Single substitutions in a minibinder against a MarR family regulator

The target was a putative transcriptional regulator of the MarR family from Actinomycetes.

Target sequence: MLVDMANPSPDCALPGSCAPARGEERVPLVALLGRLEAAFVAEFDARLATSPFCALSLAHSRNVLRHLGAGPRRASQIVAMTDVSKQAISQQIAHLERNGYLRTEPDPDDHRARILVLTAKGERAQAHVKATFVEIEQDWGALLPAEDDLTQLRSRLTDLVAALQGAGPGRPAPPHTEPC

Starting binder sequence: GDEELREKQLRVLRRIYFRNARSALAAAKDRGDEKQARATSRAIRLAEENPEELRAFLAGLLSLIRSGRLSLAGVVEAMNARIKALADFLRRQ

All structures and effects on binding described here were computed predictions, plausible at best, and none was measured.

1. Binder Ile16, in helix 1, rested against target Asp139 and was changed to Val. With the starting design as the parent, Ile16 to Val lowered the predicted affinity and was not retained. The variant could not be placed reliably on the target. Valine is one carbon smaller than isoleucine, so it may have fallen short of the surface that Ile16 covered.

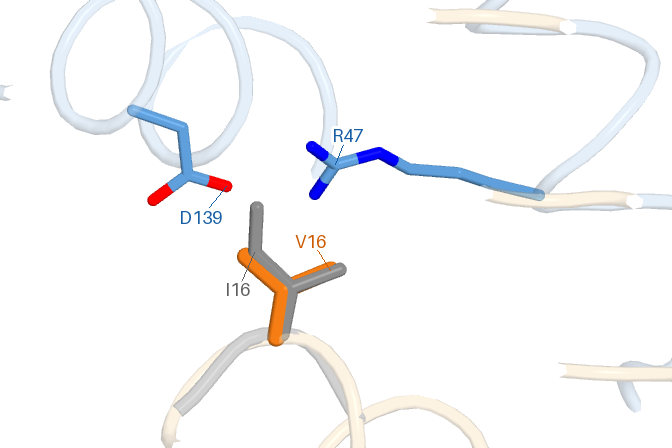
Ile16 to Val, overlaid on the parent's pose, with the old side chain in gray, the new one in orange and target Arg47 and Asp139 in blue. Here and below, any dashes link polar atoms that lie close in one sampled model; the text counts only contacts that most of the models share.

2. The substitution Asp30 to Arg reversed the charge of a helix 1 residue that lay against target Pro52. Carrying it, the binder was impaired in predicted binding, and the parent was kept. No dependable complex emerged. Contact with a proline implied no particular charge preference, so the contacts left this result unexplained.

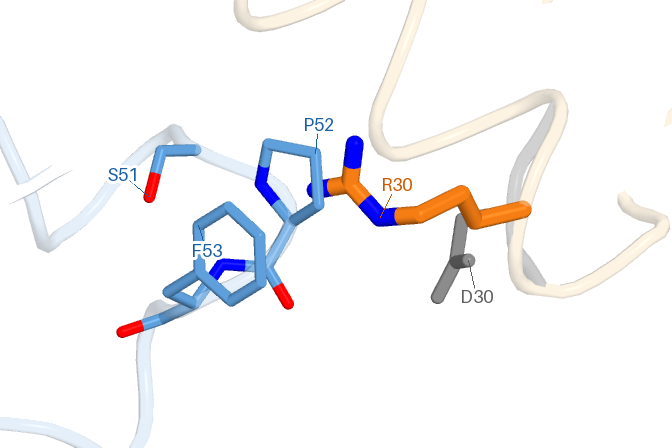
Asp30 to Arg, superimposed on the parent's pose, with target Ser51, Pro52 and Phe53.

3. Binder Gln9, in helix 1, lay against target Leu143 and hydrogen-bonded to its backbone. Relative to the parent, Gln9 to Arg was predicted to disfavor complex formation, and it was set aside. The binding mode was uncertain. Arginine can also donate hydrogen bonds, but its longer, charged side chain probably could not reproduce the geometry of the glutamine amide.

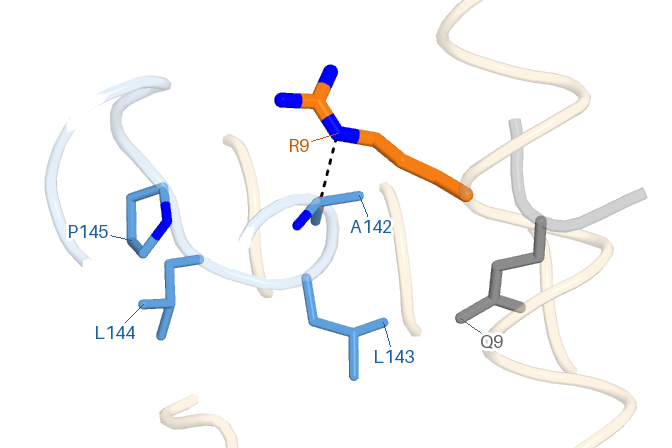
Gln9 to Arg beside target Ala142, Leu143, Leu144 and Pro145.

4. Binder Leu13, in helix 1, had no consistent contact with the target. The variant bearing Leu13 to Phe was predicted to engage the target far more tightly than the parent did, and it became the new parent. Phe13 reached target Leu143, while binder Ala73 lost its contact with target Glu43. The larger aromatic side chain presumably bridged a gap that leucine had left, burying more nonpolar surface around Leu143.

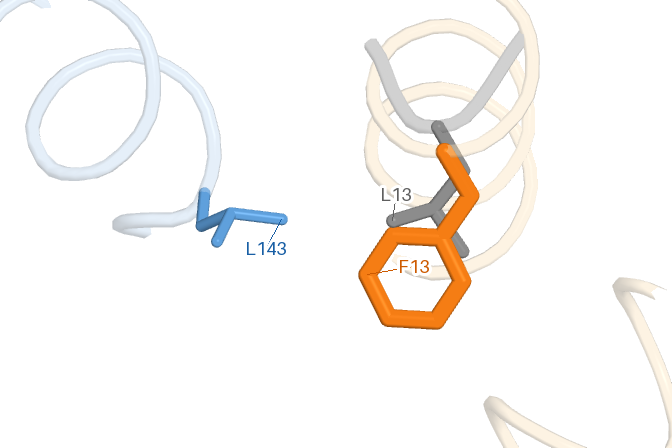
Leu13 to Phe with target Leu143.

5. Binder Arg19, in helix 1, formed salt bridges with target Glu135 and Asp139, although it also sat near the like charge of target Arg47. With Arg19 to Tyr, the binder was expected to associate far less readily than the parent, and the variant was dropped. No well-defined complex was obtained. A neutral tyrosine cannot form either salt bridge, and that loss probably outweighed any relief of repulsion from Arg47.

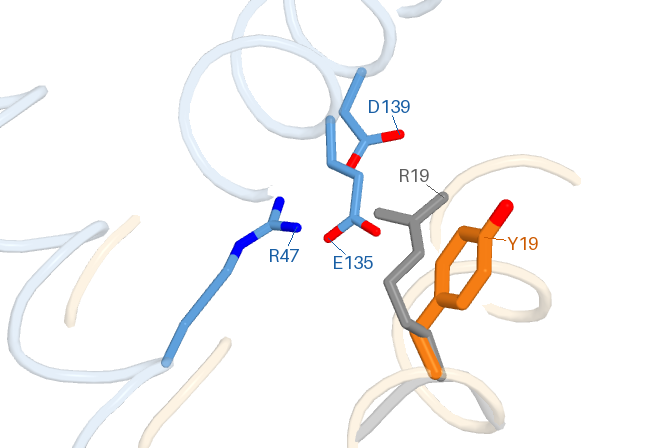
Arg19 to Tyr, placed on the parent's pose, with target Arg47, Glu135 and Asp139.

6. The substitution Gln9 to Leu replaced the binder amide that bonded to the backbone of target Leu143. Predicted binding worsened greatly, and the parent stood. Leu9 still touched Leu143, but without the hydrogen bond, and the binder shifted on the target. Binder Leu5, Phe13 and Leu72 lost their respective contacts with target Pro145, Leu143 and Trp140. Together with the arginine variant, this suggested that the glutamine's hydrogen bond held helix 1 in register, which nonpolar contact alone could not do.

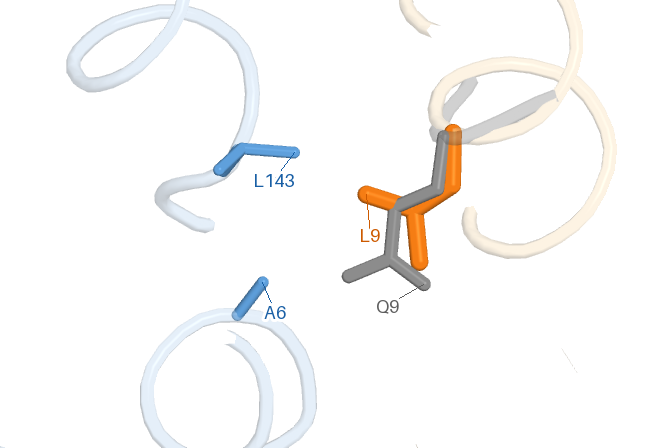
Gln9 to Leu, with the parent overlaid on the variant's pose and target Ala6 and Leu143 drawn.

7. Binder Lys8, in helix 1, leaned on target Ala142 and hydrogen-bonded to the backbone of Ala142 and Leu144. With the parent as the baseline, Lys8 to Phe sharply lowered the computed affinity and was rejected. The variant had no trustworthy placement. One possible reason was that a rigid, bulky ring fitted poorly beside the exposed backbone where the target's helix gave way to a loop.

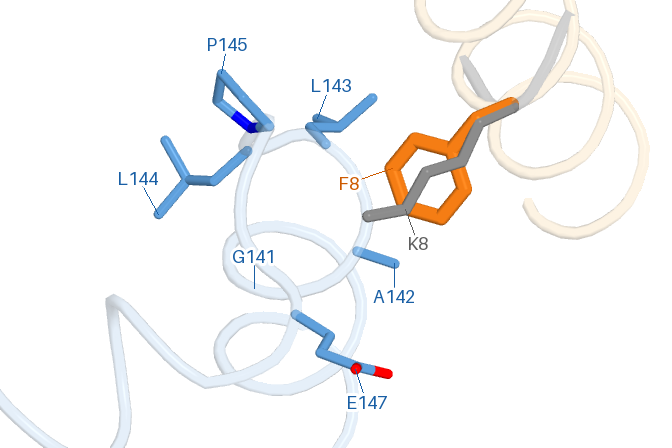
Lys8 to Phe, set on the parent's pose, with target Gly141 through Pro145 and Glu147.

8. Binder Ala26, further along helix 1, touched target Pro52. Carrying Ala26 to Ile, the binder was severely impaired in modelled binding relative to the parent, so alanine stayed. The new contacts could not be assigned with confidence. Isoleucine branches next to the backbone, and bulk so near the helix may have prevented a close approach to the Pro52 loop.

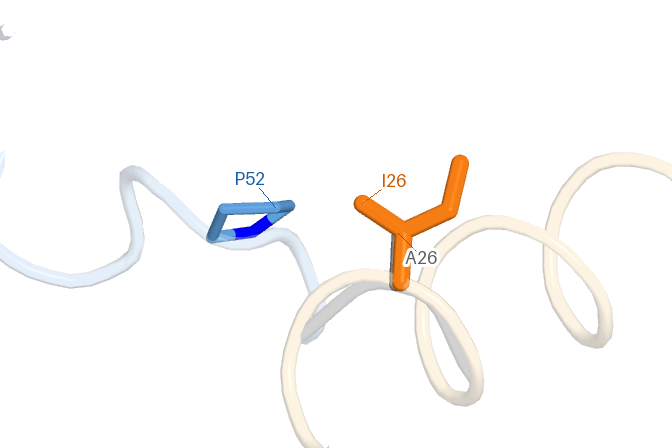
Ala26 to Ile, superimposed on the parent's pose, beside target Pro52.

9. Binder Leu5, near the start of helix 1, rested on target Pro145. Relative to the parent, Leu5 to Glu was predicted to disfavor complex formation and was not carried forward. Glu5 still met Pro145, but the binder settled in a different position. A charged carboxylate was probably a poorer partner than leucine for the nonpolar proline ring.

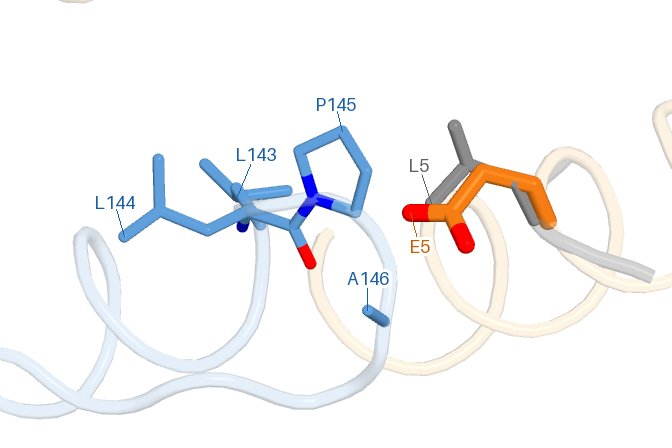
Leu5 to Glu, with the parent overlaid on the variant's pose and target Leu143, Leu144, Pro145 and Ala146 drawn.

10. Binder Ala73, in helix 4, sat against target Ala42. The variant bearing Ala73 to Tyr was predicted to engage the target far less tightly than the parent did, and it was discarded. Its position on the target was unresolved. Contact between two alanines implies closely spaced helices, which likely left no room for a tyrosine ring.

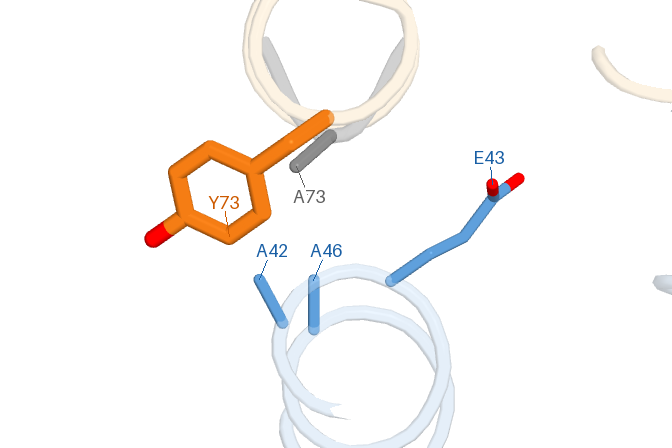
Ala73 to Tyr with target Ala42, Glu43 and Ala46.

11. Binder Ile65, in helix 3, made no persistent contact with the target. With Ile65 to Phe, the binder was expected to associate more readily than the parent, which it then replaced. Phe65 only grazed target Leu143. Elsewhere, binder Leu72 and Ala73 both gained contact with target Glu43, and Leu72 parted from target Trp140. So marginal a direct contact hardly explained the gain, and the ring may instead have acted by adjusting how helix 4 was seated.

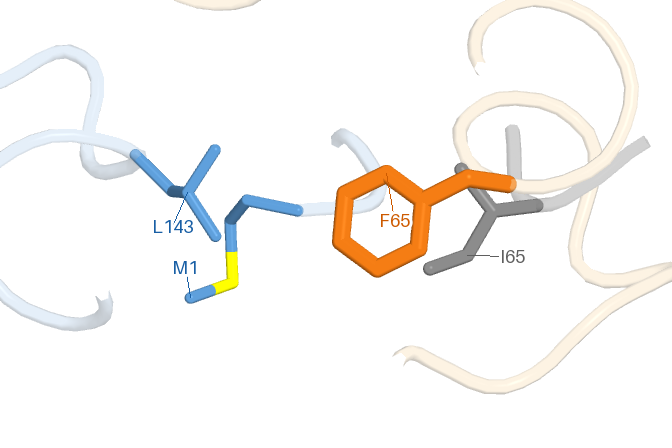
Ile65 to Phe with target Met1 and Leu143.

12. The substitution Asn20 to Gln lengthened a helix 1 side chain that had only brushed target Arg47 and Thr50. Predicted binding improved, and this variant became the parent. Gln20 lay against Arg47 and hydrogen-bonded both to its backbone and to Thr50. The extra methylene apparently brought the same amide group within reach of partners that asparagine could not engage.

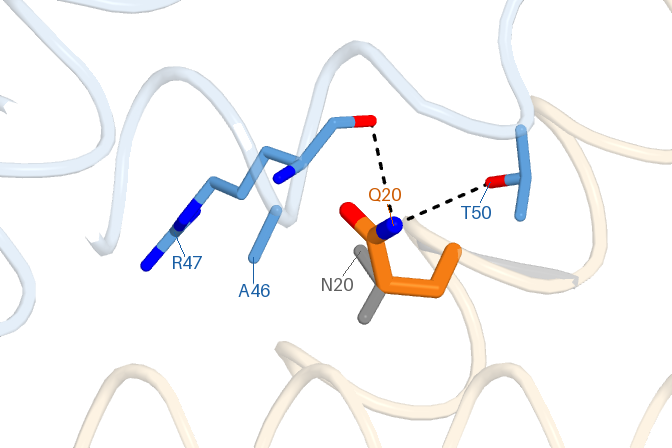
Asn20 to Gln with target Ala46, Arg47 and Thr50.

13. Binder Lys8 still rested on target Ala142 and bonded to the backbone of Ala142 and Leu144. Lys8 to Arg kept the predicted affinity at about the parent's level and was not adopted. Arg8 preserved those hydrogen bonds, added one to the backbone of target Pro145, and leaned on target Glu147 in place of Ala142. The added bond may have been worth little because water could satisfy the same backbone group.

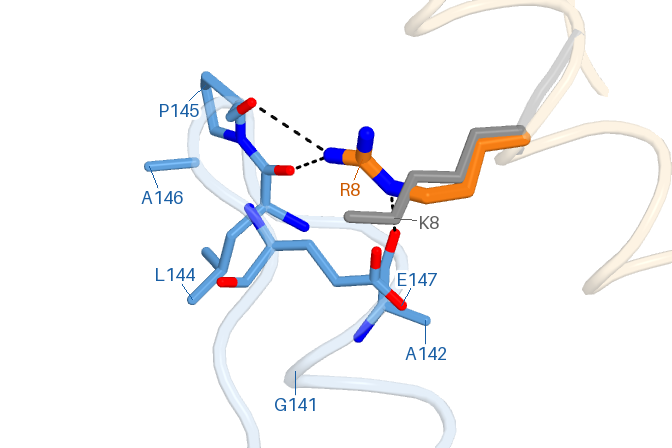
Lys8 to Arg with target Gly141, Ala142 and Leu144 through Glu147.

14. The substitution Ala26 to Glu put a longer, acidic side chain where the binder's methyl group had met target Pro52. The binder was essentially unchanged in predicted binding, and the parent was retained. Glu26 maintained the contact with Pro52. Unlike isoleucine, glutamate is unbranched near the backbone and could probably turn its charge toward solvent, suggesting that shape mattered more here than length.

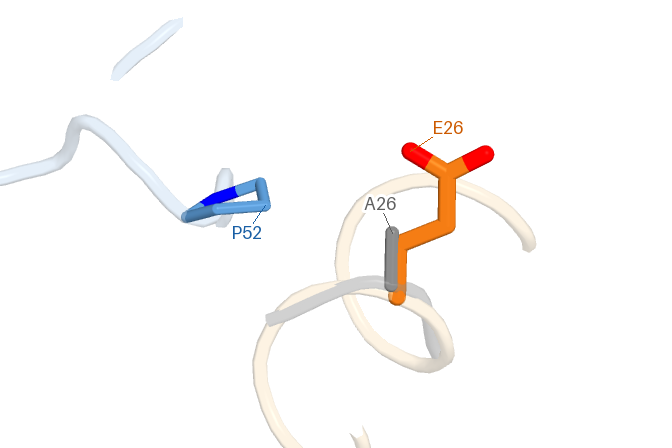
Ala26 to Glu beside target Pro52.

15. The substitution Lys8 to Thr shortened the binder side chain that reached the backbone of target Ala142 and Leu144. It was predicted to leave complex formation about the same as for the parent, which was kept. Thr8 made neither hydrogen bond and only skimmed Ala142. The lysine's bonds and charge thus appeared dispensable, and the large penalty for phenylalanine more likely came from the ring itself.

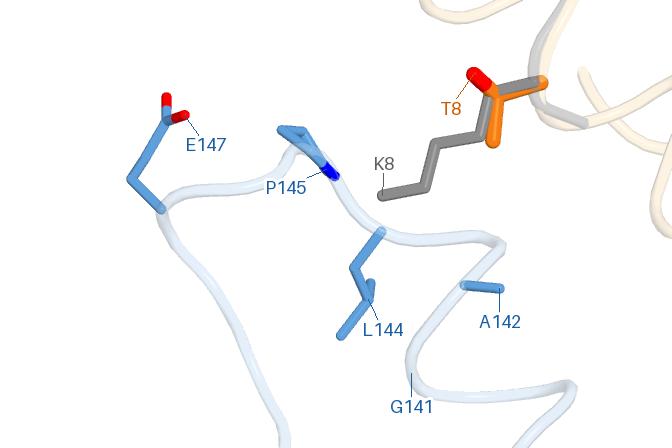
Lys8 to Thr with target Gly141, Ala142, Leu144, Pro145 and Glu147.

The best design of the series carried Leu13 to Phe, Ile65 to Phe and Asn20 to Gln. Its predicted binding was far better than that of the starting design, and its interface was modelled with confidence.

Final binder sequence: GDEELREKQLRVFRRIYFRQARSALAAAKDRGDEKQARATSRAIRLAEENPEELRAFLAGLLSLFRSGRLSLAGVVEAMNARIKALADFLRRQ

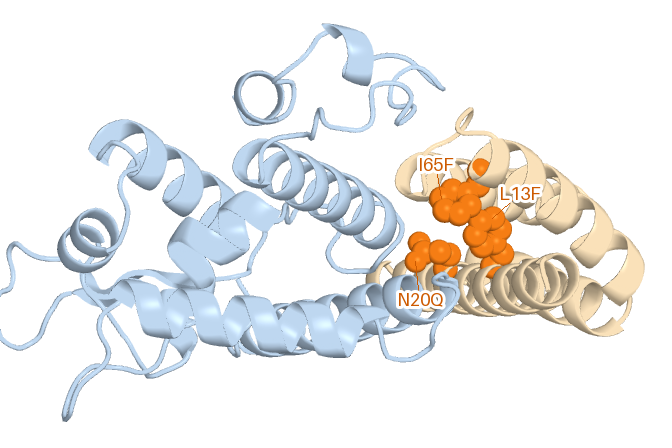
The whole final complex, with the target in pale blue, the binder in pale orange and the substituted side chains Phe13, Gln20 and Phe65 as orange spheres.

Overall, the predictions favored a binder that met this target with helices 1 and 4. Around target Leu143 and Pro145, they preferred nonpolar packing from binder Leu5 and the larger Phe13, together with a backbone hydrogen bond from Gln9. Phe65 in helix 3 also helped, perhaps indirectly. The acidic patch of target Glu135 and Asp139 appeared to call for the positive charge of binder Arg19, with isoleucine preferred to valine at position 16. At target Arg47 and Thr50, the favored partner was an amide with the reach of binder Gln20. Binder Val12, Arg15, Ala27, Leu72, Val76 and Asn80 also contacted the target, but were never varied.

The predictions disfavored replacing binder Gln9 with Arg or Leu, exchanging Arg19 for Tyr, and placing Glu at position 5 or Arg at position 30. They also argued against aromatic bulk at positions 8 and 73 and against the branched isoleucine at position 26. There was latitude at binder position 8, where Lys, Arg and Thr served about equally, and at position 26, which accepted Ala or Glu.